Client: What surface does this minibinder cover on its target, a protein adenylyltransferase from Brevibacterium?

Target: MPPLTPKEQARWDSYLPYEDQRVLLNIPEITSYEAWKQAEYSHAEDQLVDIASGAIEIPATFDVDHAKAVHQALFDGFYEWAGECRQVPLSDGRIEFAPYDEIVSSLAEAGAHFKQHLEVGGDREAFIIAACEATARWNYAHPFREGNGWTMKVVLD

Starting binder: MLEEAFRKVTSKMTGDNFQQVVVVLQLFKKALLKLKREGKEKEFKKIIKEADKLEEIASVEELEELAEFIEKNFLQ

Folding the sequences together gives this model.
Amino acid sequence: MPPLTPKEQARWDSYLPYEDQRVLLNIPEITSYEAWKQAEYSHAEDQLVDIASGAIEIPATFDVDHAKAVHQALFDGFYEWAGECRQVPLSDGRIEFAPYDEIVSSLAEAGAHFKQHLEVGGDREAFIIAACEATARWNYAHPFREGNGWTMKVVLD
Amino acid sequence: MLEEAFRKVTSKMTGDNFQQVVVVLQLFKKALLKLKREGKEKEFKKIIKEADKLEEIASVEELEELAEFIEKNFLQ
């Protein structure tokens, strides 16, 4: 990952206010990694129930607006930045995710590929193959500081 | 058969295992296409059976083991 600019460094640091630098800023102010992961899981799982029941309506647009709405629904009350795309570079091991100013276009590309198969009305297998590919494109876009897997889970439903 | 495998894995996706899920889905696709070229598509059921071993919350290690199984037995 390239060096952060001072502005990017300040944004990065704002996510990590606690002694354990793995733990992100969260509304309950949990500082233990294990407790944070358990609480995040429990919060997201409870919100997933509300989304699945239709108590929370989310338009299926398969773009950045869809991703933001899902992330907001899942993490409202847990992260102050719920529903907000990251404004920092991000990487995972050897892969660098999309530049944050390209998140919108990256998600649009992933959604268009997926929607193309819906419009053509291809066989079910071709549709699932496209879903596998869309998931990989979504992973490259990686629109949020955290919660990308949870968000994609809902989008794929 | 692909859809069944897809759903078994994506239903277990979380923030922690997202990367491993992405890898597994790509391997499902690759393995199915290879088996079709070889006229052995029904062997994809072995992949589904292995995926059935995943816990309700699939650990990173479990997903990596599934990925290794597919690579070793179907993509070598």

Consultant: A mostly helical stretch from target R124 to D157, plus K37 and Y41. The binder's first two helices lie across nonpolar residues such as target I128, C132 and M152, with charged pairs around the edges. All structures and outcomes here are computed rather than measured, so real binding may differ. Each mutant is built on the current lead, the best design so far.

Client: Would the T10V, T14P mutant be preferred over the starting design?

Consultant: No, it is predicted to bind far worse. Originally, binder T10 in the first helix rests on target L156, and T14 in the following loop meets target W150. The mutant cannot be placed reliably, so its contacts are unknown, and this pair alone cannot tell us which swap is responsible.

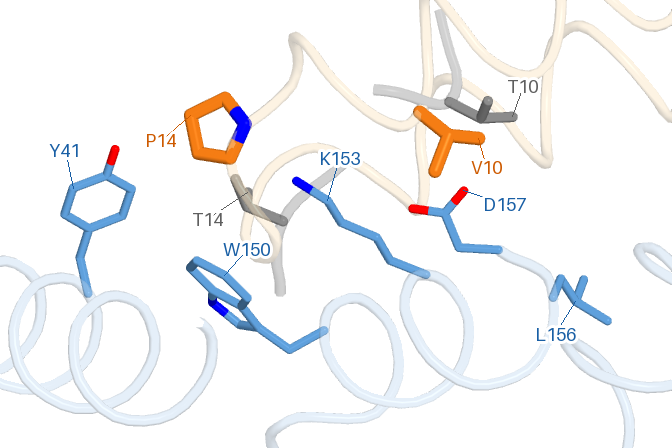
T10V and T14P, with old side chains gray, new ones orange, and target Y41, W150, K153, L156 and D157 blue. The close-ups each come from a single predicted structure, whose polar contacts are dashed; the text counts only contacts that most of the models share.

Client: Is T14P alone worse at binding than the current lead?

Consultant: Yes, far worse in the prediction, so proline suffices for a large loss. Where threonine lay against target W150, there is again no dependable bound structure. Proline restricts the backbone and lacks an amide hydrogen, which may disfavor the loop's binding shape.

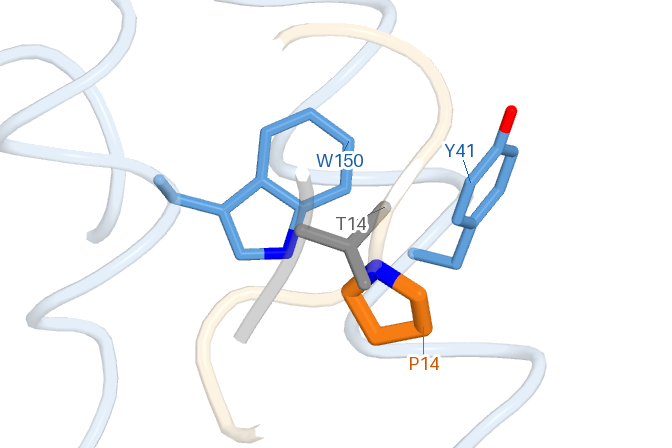
T14P laid onto the earlier design's pose, with target Y41 and W150.

Client: Consider L2A. Does it raise, lower or preserve binding?

Consultant: It preserves predicted binding. Binder L2, at the start of the first helix, covers target I128 and I129, while alanine only grazes I128. Binder L32 and L33 pick up I129, perhaps compensating. The starting design remains the lead.

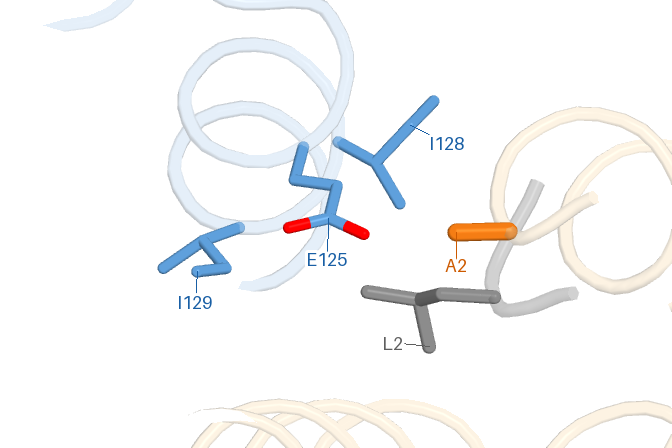
L2A beside target E125, I128 and I129.

Client: True or false: M1S with F18M would outperform the current lead.

Consultant: True, it is predicted to bind better, and both swaps are kept. Binder position 1 has no lasting target contact either way. In the second helix, M18 retains phenylalanine's contacts with target N139, H142, N148, G149 and M152 and adds W138. Binder V22 and Q26 also engage target T135, although F6 and T10 leave target L156. Flexible methionine may fit this pocket better than a rigid ring, but neither swap is tested alone.

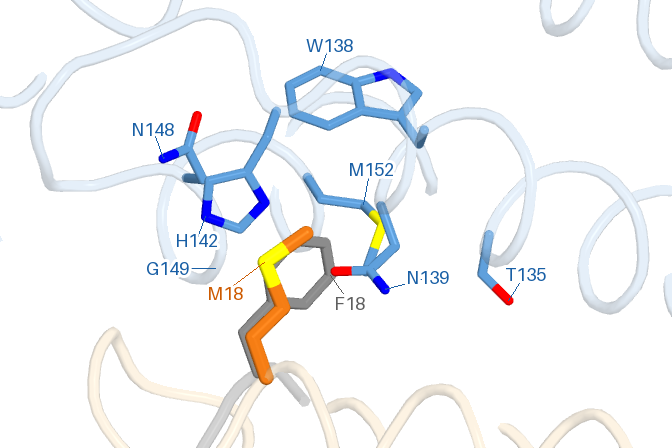
F18M among target W138, N139, H142 and M152.

Client: Would T14P with F44K be preferred over this new lead?

Consultant: No, the lead is expected to bind better. Binder P14 keeps the contacts threonine now has with target Y41 and W150. In the third helix, K44 forms a salt bridge to target E125, where F44 had no regular partner. However, the binder shifts, and its E3 loses a salt bridge to target R124. Given its earlier showing, proline is the likelier culprit.

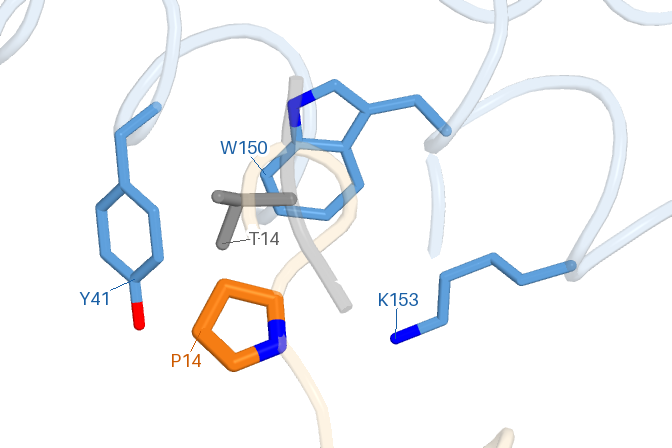
T14P near target Y41, W150 and K153.

Client: Is the L2F, T14M mutant a poorer binder than the lead?

Consultant: Yes, as modelled. Binder F2 lies on target F127 and I128 instead of I128 and I129. M14 leaves target Y41 and W150 for G149, M152 and K153, and binder E3 again loses its salt bridge. The longer side chain may rearrange the loop, though either swap could be responsible.

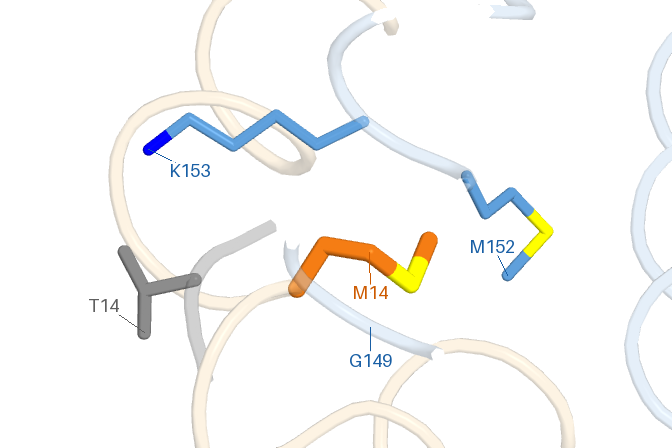
T14M with target G149, M152 and K153, the old binder laid onto the new pose.

Client: Does E3G raise, lower or preserve binding?

Consultant: Predicted binding is preserved. Glycine gives up the first helix's salt bridge to target R124 and only brushes I128, while binder K29 gains target C132. That bridge appears dispensable, but the lead is unchanged.

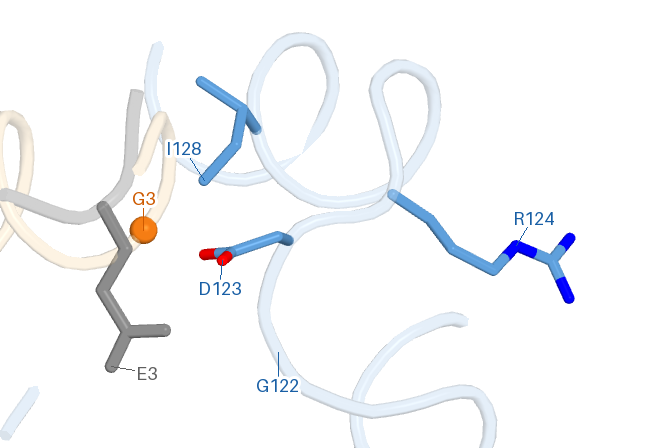
E3G beside target G122, D123, R124 and I128.

Client: True or false: E3K would outperform the lead.

Consultant: False, the two are predicted to tie. Lysine rests against target F127 rather than pairing with R124. Even reversing the charge is tolerated, which again suggests that this pair contributes little.

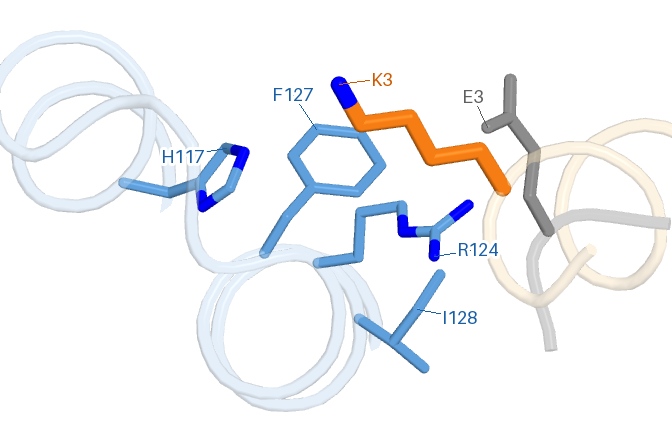
E3K with target H117, R124, F127 and I128.

Client: Would L2M be preferred for engaging the target?

Consultant: No, neither design has a predicted edge. Methionine only skims target E125 and I128, where leucine sat against I128 and I129. Binder L33 takes up I129, as it does with alanine at position 2.

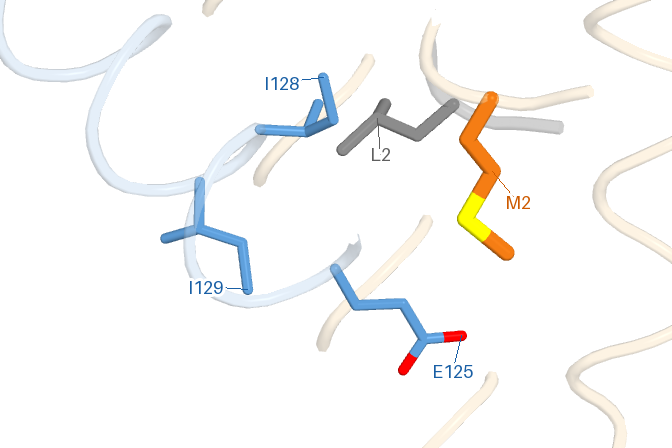
L2M near target E125, I128 and I129.

Client: Is K36H worse at binding?

Consultant: No, the predictions are comparable, so the lead stands. This second-helix position trades a salt bridge with target E125 for a hydrogen bond to it. A polar partner seems to serve as well as a charged one here.

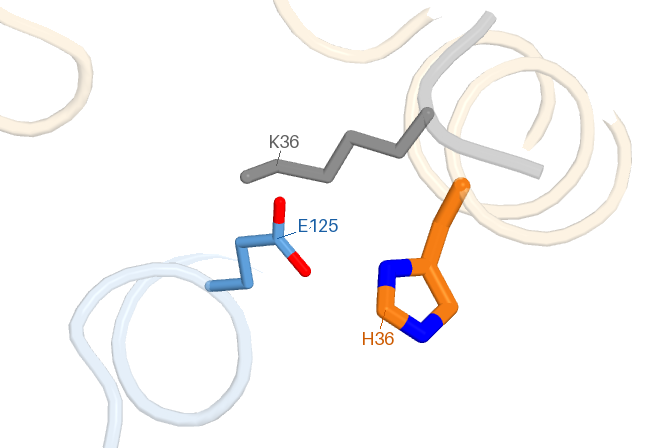
K36H and target E125.

Client: Consider M13I with A51V. What happens to binding?

Consultant: It is predicted to rise, making this the current lead. In the loop, binder I13 keeps target G149 and K153, including the backbone hydrogen bond to K153, but drops M152. Position 51, in the third helix, has no persistent target contact before or after. The contacts don't explain the gain. Branched side chains might steady the loop or the binder's core, but neither swap can be credited separately.

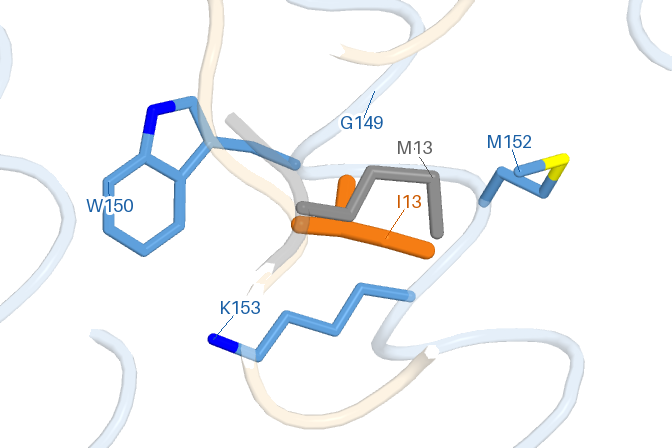
M13I beside target G149, W150, M152 and K153.

Client: True or false: adding L2A to this lead would improve it.

Consultant: False, the computed result is a tie. Alanine again gives up target I129 and scarcely reaches I128, while binder L33 moves onto I129. Leucine's bulk looks optional in both backgrounds.

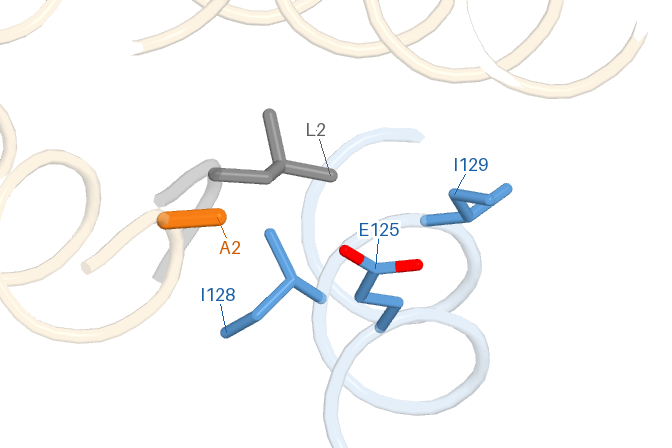
L2A with target E125, I128 and I129.

Client: Would T14W with M18H be preferred over the lead?

Consultant: No, predicted binding is weaker. Binder W14 meets target Y41, as threonine does in this lead. H18 keeps target H142, G149 and M152 but loses W138, N139 and N148. A polar ring may fill the pocket poorly, although the bulky tryptophan could also contribute.

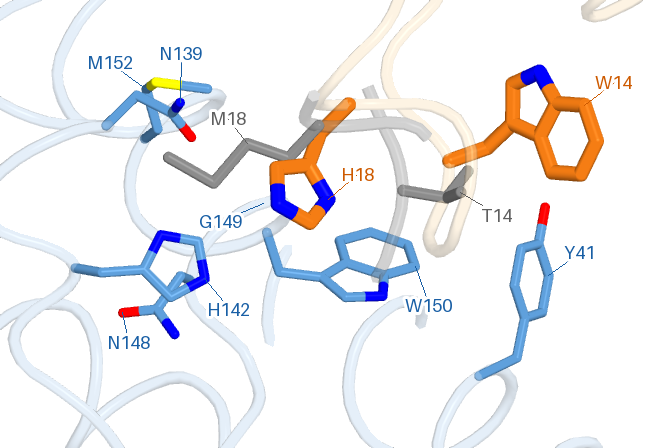
M18H and T14W with target Y41, N139, H142, W150 and M152.

Client: Is T10V with E65K worse than the lead?

Consultant: No, their modelled binding is similar. Threonine and valine alike make only glancing contact with target K153, and binder position 65, in the fourth helix, has no stable target partner. This fits with proline causing the loss in the first mutant.

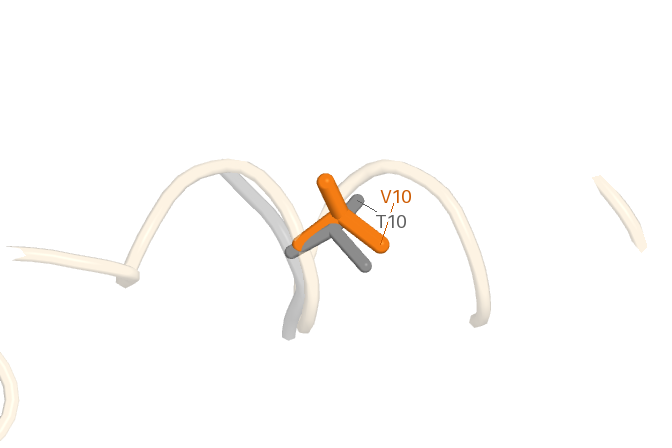
T10V, with no target residue close enough to draw.

Client: Does M18Y raise, lower or preserve binding?

Consultant: It lowers predicted binding. Tyrosine hydrogen-bonds to target H142 and keeps N148, G149 and M152, but loses W138 and N139. Binder Q26 also loses its hydrogen bond to target T135. With only one swap involved, this is the clearest sign that methionine's adaptable shape is worth more here than an added polar bond.

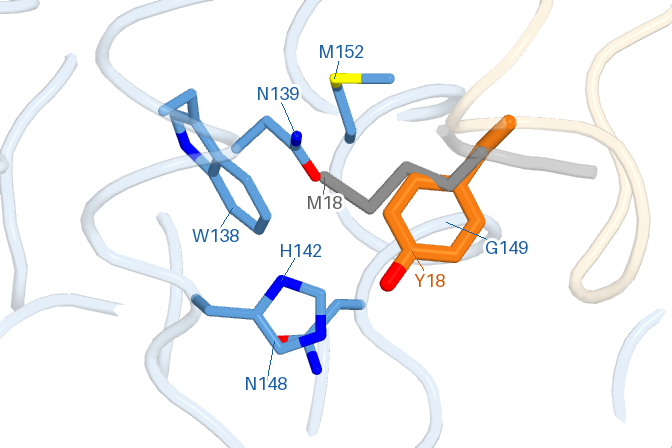
M18Y among target W138, N139, H142 and M152.

Client: True or false: L2Y with I13Y would outperform the lead.

Consultant: False, it is predicted to fall far behind. Binder Y2 exchanges target I129 for R124 while keeping I128. Y13 lies against target G149, M152 and K153 but loses the backbone hydrogen bond to K153. Since position 2 tolerates alanine and methionine, I suspect a disturbed loop, but both mutants with a ring at position 2 also lose ground, so the blame is unsettled.

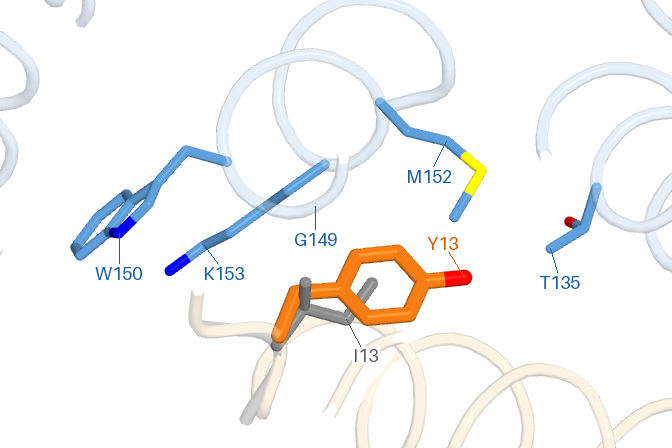
I13Y near target G149, W150, M152 and K153.

Client: Would F44K alone be preferred over the lead?

Consultant: Yes, it is predicted to bind better and is carried forward. Phenylalanine makes no sustained target contact, whereas lysine forms a salt bridge with target E125. Binder E41 sits near that same acid, so the positive charge may also offset repulsion. Elsewhere, binder F28 gains target I128, while binder L2 leaves I128 and I129 and M18 leaves target W138. The result points further toward proline as the problem in the earlier T14P, F44K pair.

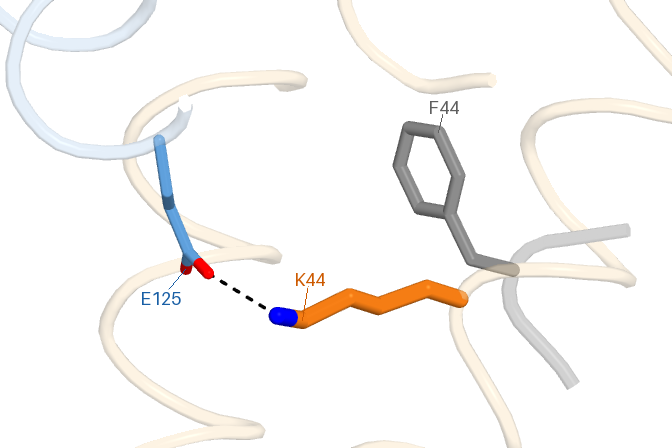
F44K and target E125.

Client: Which design comes out best overall?

Consultant: The one carrying M1S, M13I, F18M, F44K and A51V. It is predicted to bind far better than the start, with a confidently modelled interface.

Final binder: SLEEAFRKVTSKITGDNMQQVVVVLQLFKKALLKLKREGKEKEKKKIIKEVDKLEEIASVEELEELAEFIEKNFLQ

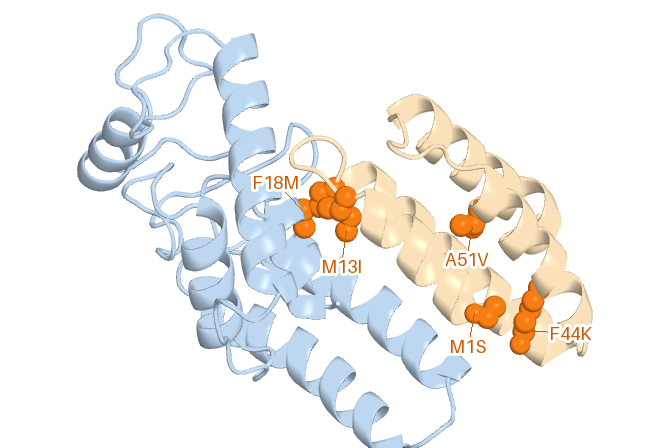
The whole final complex, with the target pale blue, the binder pale orange and side chains that differ from the start as orange spheres.

Client: So what does this target want from a binder?

Consultant: The predictions favor a largely nonpolar face, with binder F6, V22, L25, F28 and L33 along the target helix from I128 to N139. Around it, binder Q19 hydrogen-bonds to target N139, and binder R7, D16 and K29 pair with target D157, K37 and E133, respectively. None of these positions is varied, so their importance is inferred from contacts.

The swaps favor flexible, nonpolar methionine at binder position 18, against target H142 and M152, and a positive side chain at 44, facing target E125. Reaching target W138 seems optional, since the best design doesn't. In the binder's loop, the favored combination is threonine at 14 and isoleucine at 13 with its backbone bond to target K153, though I13 arrives together with V51. Binder positions 3, 10 and 36 tolerate the substitutions tried, and position 2 accepts alanine or methionine.

The predictions argue most clearly against proline at 14, and also against tyrosine at 18. Histidine at 18, large residues at 14 and aromatic rings at 2 or 13 deserve caution, although each appears only alongside another swap.